The target is a DUF1877 domain-containing protein from an unclassified Streptomyces.

Target sequence: MNAYLQLRAVPPSALRNSATWLRKLFDDDDLAGDAVRDRMNRHRARNLDGHYGDHQLLYADAQVVLGGERVYPAGSKEPPFVVLTVAQATRVATFLTGSDFDDLWRPARAELLPRYGGAAEETRTRAAFASAHRELTAFYTATARHRNAVVKWLVP

Starting nanobody, numbered sequentially along the chain: QVQLQESGGGLVQAGGSLRLSCAASGRDSNIEFMGWYRQAPGKERELVATINSKGGTVYADSVRGRFTIARDNAKNTVYLQMNSLNPEDTAVYYCNADPQKLTTVKSNDYWGQGTQVTVSS

Predicted structure:
Amino acid sequence: MNAYLQLRAVPPSALRNSATWLRKLFDDDDLAGDAVRDRMNRHRARNLDGHYGDHQLLYADAQVVLGGERVYPAGSKEPPFVVLTVAQATRVATFLTGSDFDDLWRPARAELLPRYGGAAEETRTRAAFASAHRELTAFYTATARHRNAVVKWLVP
Amino acid sequence: QVQLQESGGGLVQAGGSLRLSCAASGRDSNIEFMGWYRQAPGKERELVATINSKGGTVYADSVRGRFTIARDNAKNTVYLQMNSLNPEDTAVYYCNADPQKLTTVKSNDYWGQGTQVTVSS
């Protein structure tokens, strides 16, 4: 079983709800199938596979993939939700729109390439990270335009 | 501490233009994020536009294509050029600044006193 990280844009009023409500938001994926995929597109969600930490290496201390305030479900042994407020999500979006991918890639490549087949695979590896970067930028930009918060969850 | 002074508000006819300015002063001269929010009577304060030290920008959908945010890092001054104004743009406009880097620490927002923008039909 490989955990993955899911990011969801939610209305800021959703953060006033309990952690139980937030858990139900993710649970609806399991019950609906195709309807859940449509809802995820409507709510602007992004999934990152088990290598989500590698993507964070591009962003240093910015809260793009990791980081935010932890919210623990009551009585749960599951991982906590990690939350960015509307203001924090807007700042992440502003950071991403001001970023040049080559400037992000250049300092990170020395650590990333050995994990992905080395310099011989750099063109393919860089393209995959650039694609994910574009998707994350689109996610955060749309989130900020709609004045939404972000909930991050490591799906068990 | 950071002190923010807005200017440039006023009364304008629909279709007109205004340019808002906000100068930041004080000990926190390295301001990473600056932006504009607005609040109409009976509504919550809402994002208009934000800009970072590298020129990244985000605009609310309601103003995209009509408003332009710009920044002079040397003067710690942010500008909002507002074109094609309509009555729905009537609000108090607030300057916002956050000197904090993108870290996990909580934000430390500074706000101006606000400047009134009124758009008549």

Every structure and every effect on binding described here is a computational prediction rather than a measurement.

The first trial substitutes F to R at position 33, in the binder's CDR1, and ranks far lower than its parent, the starting design. F33 rests against target R91 and T94, whereas the variant cannot be placed reliably on the target. The substitution removes an aromatic surface and brings a positive charge toward R91, and either change could contribute.

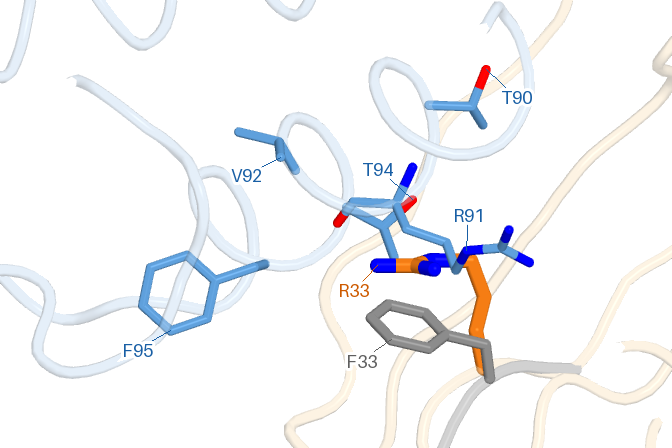
F to R at position 33 is overlaid on the parent's pose near target R91 and T94, with the old side chain gray, the new one orange and target residues blue. Throughout, dashed lines are the polar contacts of just the one model drawn; the description keeps to bonds found in a majority of the models.

S to D at position 107, in CDR3, leaves the ranking essentially unchanged, and the parent is kept. S107 forms a hydrogen bond with target R91, while D107 makes no persistent contact. That bond therefore seems dispensable, and an acid placed near R91 does not necessarily pair with it.

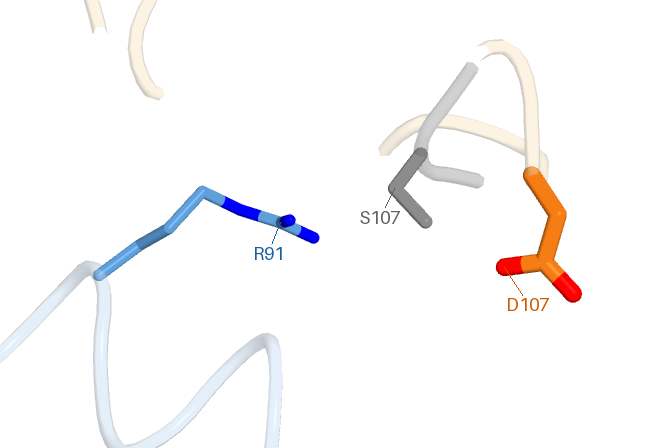
S to D at position 107 is shown with target R91.

The next trial combines L to P at position 102 with S to T at position 107 and ranks lower. L102 lies against target A62, R91 and F95, but P102 only grazes these residues and Q63. T107 keeps only a marginal contact with R91. Since the bond at 107 appears dispensable, reduced packing or proline's constraint on CDR3 is the likelier cause, although neither substitution is tested alone.

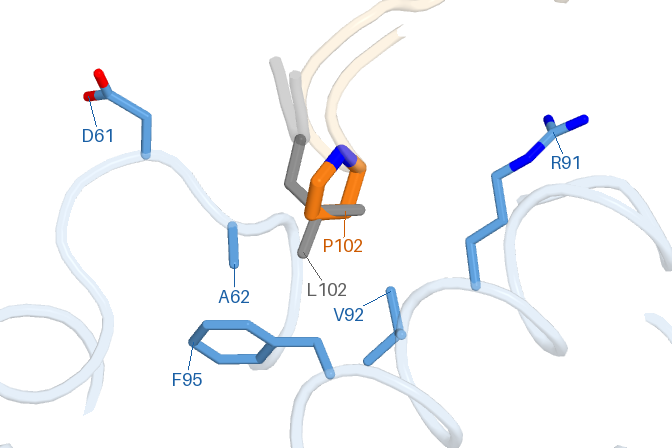
L to P at position 102 is shown beside target A62, R91 and F95.

With T to V at position 50 and S to R at position 107, the design ranks far lower. In the parent, T50 of CDR2 sits against target T90 and T94, and S107 bonds to R91. The variant has no dependable pose. Valine lacks threonine's hydroxyl and arginine could repel R91, but these possibilities cannot be separated.

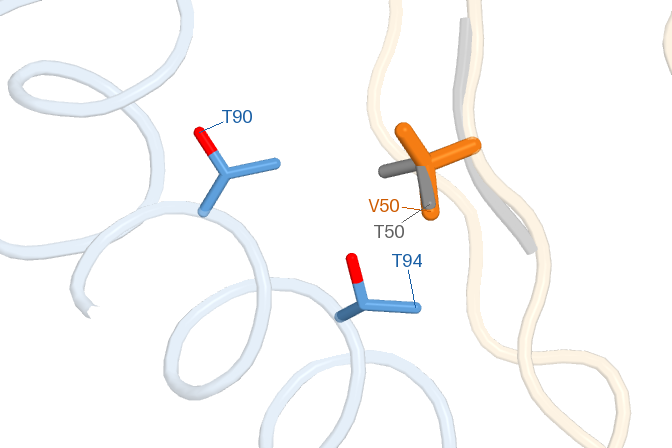
T to V at position 50 is shown with target T90 and T94.

Pairing N to V at position 52 with T to L at position 104 also ranks far lower. Binder N52 contacts target T94, and T104 skims the loop residues Q63, G67 and G68. Both substitutions exchange a polar side chain for a hydrophobic one, but the modelled complex is too uncertain to show which is harmful.

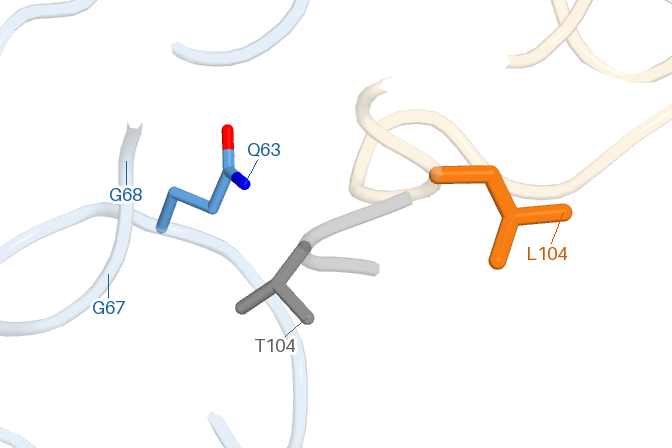
T to L at position 104 is overlaid on the parent's pose near target Q63, G67 and G68.

T to S at position 103 ranks level with the parent and is not carried forward. The backbone of T103 forms a hydrogen bond with target Q63, which S103 only brushes. Neither that bond nor the threonine methyl group appears to matter much in this design.

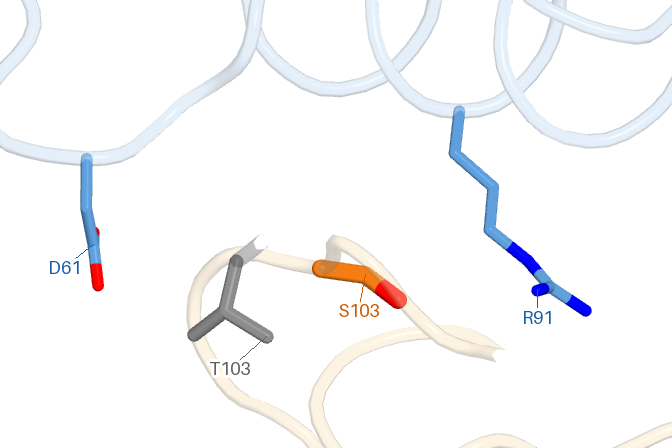
T to S at position 103 is shown with target D61 and R91.

Substituting Y to K at position 59 and T to Y at position 104 gives a far lower rank. Both original residues are peripheral, with Y59 near target R145 and T104 near Q63, G67 and G68. Lysine might repel R145 and tyrosine might crowd the loop, but no reliable pose is available to confirm either idea.

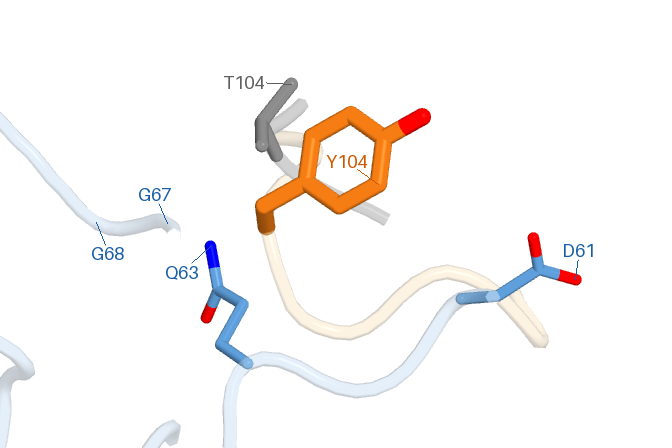
T to Y at position 104 is shown beside target Q63, G67 and G68.

D to N at position 98, in CDR3, ranks higher, and this variant becomes the parent. D98 both lies against target R91 and forms a salt bridge with it. The similarly sized but neutral N98 keeps the packing without the bridge, and elsewhere binder D61 gains a hydrogen bond to target H146. Because binder D109 also pairs with R91, a second acid may be unnecessary, and an amide should cost less to shield from water.

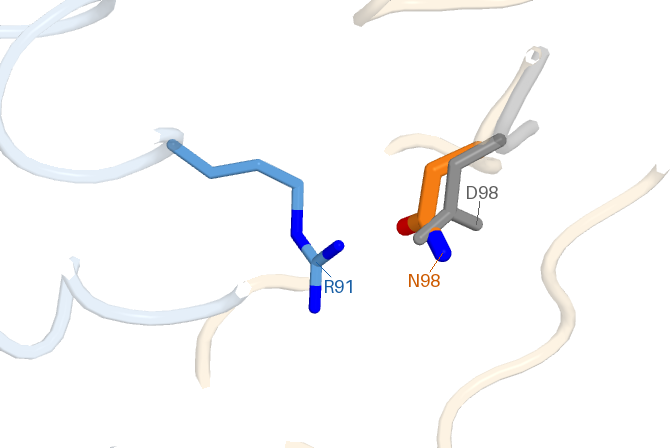
D to N at position 98 is shown with target R91.

On this parent, G to S at position 56 together with S to E at position 107 ranks far lower. G56 of CDR2 lightly touches target T94, T97 and G98, while S107 now makes only slight contact with R91. The variant's placement is unresolved. Position 56 may need glycine's small size or backbone freedom, though the glutamate could also be responsible.

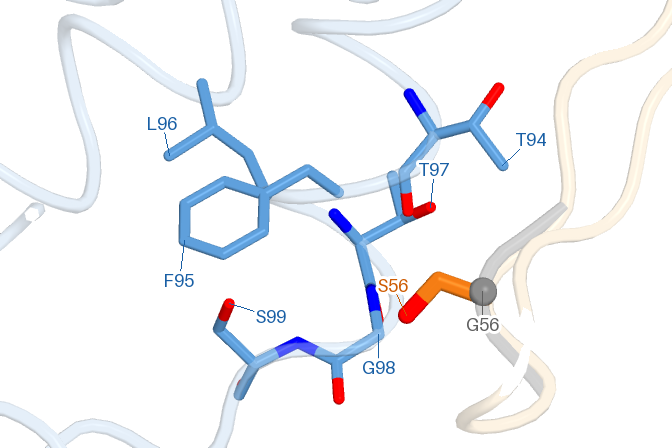
G to S at position 56 is overlaid on the parent's pose near target T94, T97 and G98.

A variant carrying G to W at position 56 and Y to W at position 59 likewise ranks far lower. The parent's glancing contacts, from G56 to target T94, T97 and G98 and from Y59 to R145, give way to a complex with no trustworthy arrangement. This is consistent with limited room at position 56, but the accompanying substitution again prevents a firm assignment.

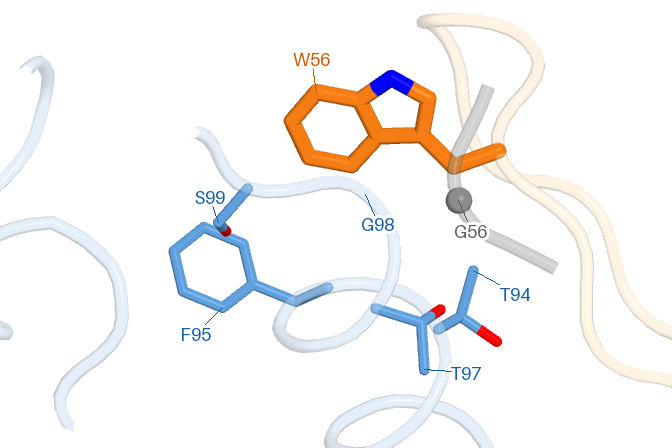
G to W at position 56 is shown beside target T94, T97 and G98.

N to S at position 52, combined with T to S at position 103, ranks far lower than the parent. S52 still contacts target T94, but S103 loses the packing that T103 makes with target D61 in this parent. The binder framework also loosens: E46 no longer packs against target R147, nor L47 against T90, and R38 moves away from the like charge of R147. Serine at 103 is neutral in the starting design, so suspicion falls on position 52, with the caveat that the parent has since changed.

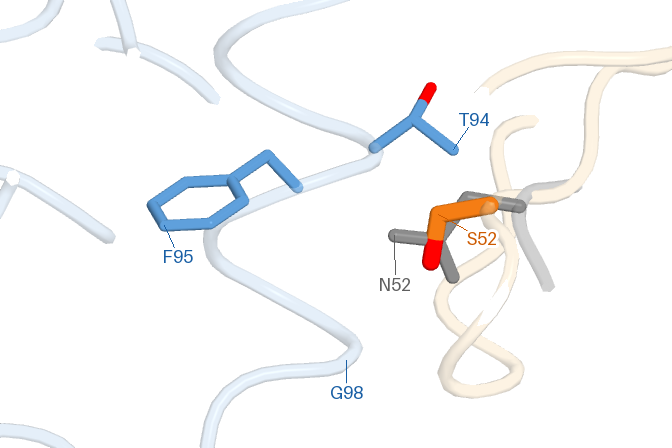
N to S at position 52 is shown with target T94, F95 and G98.

The trial of L to N at position 102 and T to I at position 103 ranks higher, and both substitutions are carried forward. N102 leaves the patch formed by target A62, R91 and F95 and lies against Q63. I103 gives up threonine's contact with target D61 and takes over that patch, also reaching V92, while binder T104 settles against G67. The hydrophobic anchor of CDR3 thus moves along by one residue. This plausibly gives a better fit to the nonpolar surface of the target helices, although the gain can be credited only to the pair.

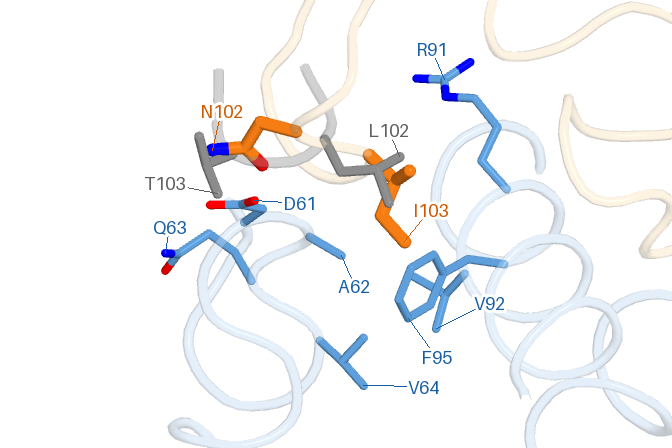
L to N at position 102 and T to I at position 103 are shown near target A62, Q63, R91, V92 and F95, with the old binder overlaid on the new pose.

Introducing F to D at position 33 and S to Y at position 107 lowers the rank. D33 trades phenylalanine's packing against target R91 and T94 for a salt bridge with R91, and Y107 lies against A87 and R91. New hydrogen bonds involving backbone atoms link binder N52, Q100 and I103 to target T94, R91 and D61, respectively. However, packing is lost between binder T50 and target T90, I103 and V92, and T104 and G67. The added interactions apparently fail to compensate for the surface fit surrendered.

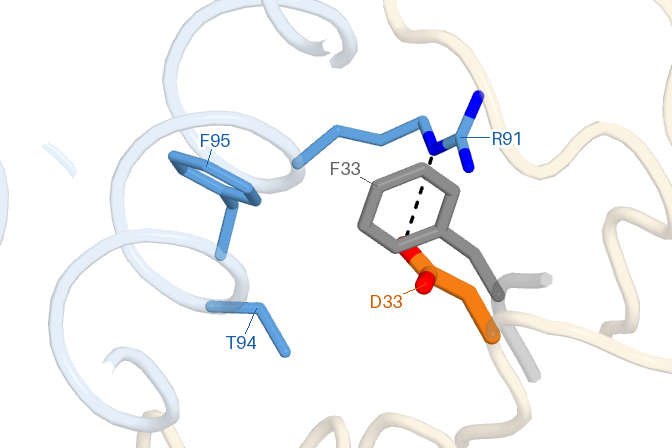
F to D at position 33 is shown with target R91, T94 and F95.

I to G at position 103 ranks lower than the parent. Where isoleucine covers target A62, R91, V92 and F95, glycine only grazes Q63 and R91, and neighbouring T104 loses its packing against target G67. As a single substitution, this supports the inference that the side chain at 103 both fills the patch and helps seat the adjacent loop.

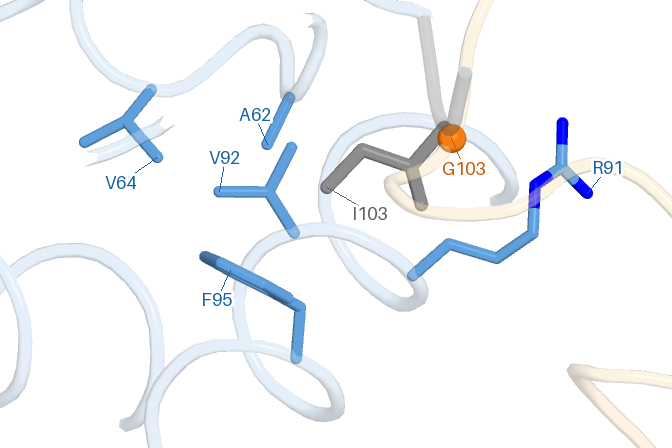
I to G at position 103 is shown beside target A62, R91, V92 and F95.

Y to V at position 59 with I to V at position 103 ranks higher, and both are retained. V59, like the tyrosine, scarcely reaches target R145. V103 keeps the packing against A62, R91 and V92, gives up F95, and gains a hydrogen bond between its own backbone and that of A62. The shorter branched side chain may let the main chains approach while still covering the patch, though a contribution from position 59 cannot be excluded.

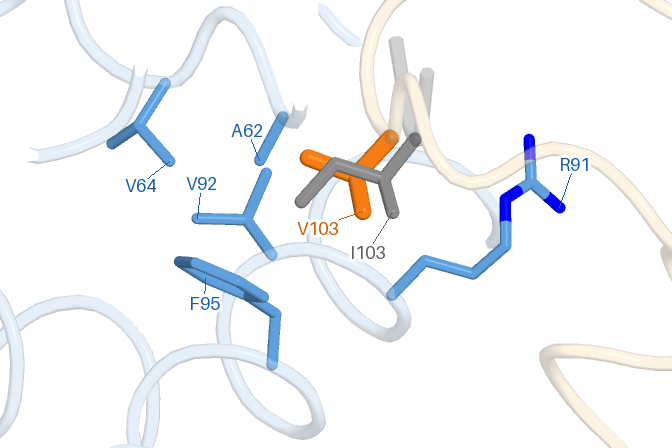
I to V at position 103 is shown with target A62, R91, V92 and F95.

This variant is the best overall. It carries V59, N98, N102 and V103, ranks far higher than the starting design, and has a confidently predicted interface.

Final sequence: QVQLQESGGGLVQAGGSLRLSCAASGRDSNIEFMGWYRQAPGKERELVATINSKGGTVVADSVRGRFTIARDNAKNTVYLQMNSLNPEDTAVYYCNANPQKNVTVKSNDYWGQGTQVTVSS

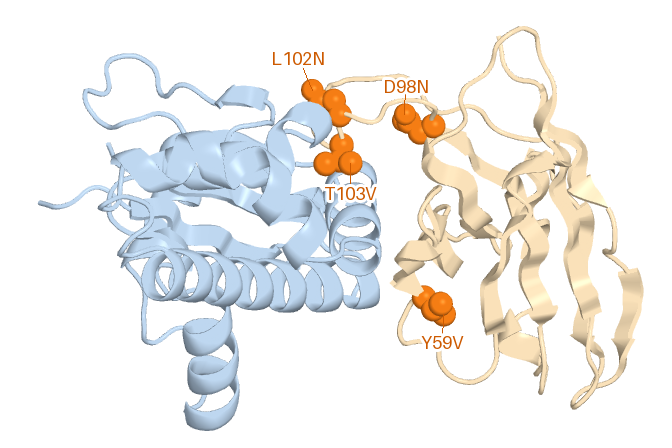
The whole final complex is shown with the target pale blue, the binder pale orange and the side chains that differ from the start as orange spheres.

Taken together, the predictions favor a binder that surrounds target R91 mainly with packing: an aromatic residue at 33 and a neutral amide at 98, alongside the salt bridge from D109. Further acids near R91 bring no improvement in the variants tried. In CDR3 they favor a branched hydrophobic residue at 103 against target A62, R91 and V92, preceded by a polar N102 against Q63. In that arrangement, T104 bonds to the backbone of target Q63 and rests against G67 and L84, and the backbones of T104 and V105 bond to Q88.

In CDR2, the favored design keeps the small polar T50 and N52 against target T94, the backbone of T57 bonded to T97, and the hydrophobic V58 against A93, T94 and A144. Binder framework residues E46, L47, D61, S62 and R64 engage the target from R145 to R147, including a salt bridge from E46 to R147, although no trial substitutes them. The predictions argue against a charged residue at 33 and against removing the side chain at 103. On the weaker evidence of paired substitutions, they also discourage replacing T50, N52 or G56, placing proline at 102, and enlarging the side chain at 104.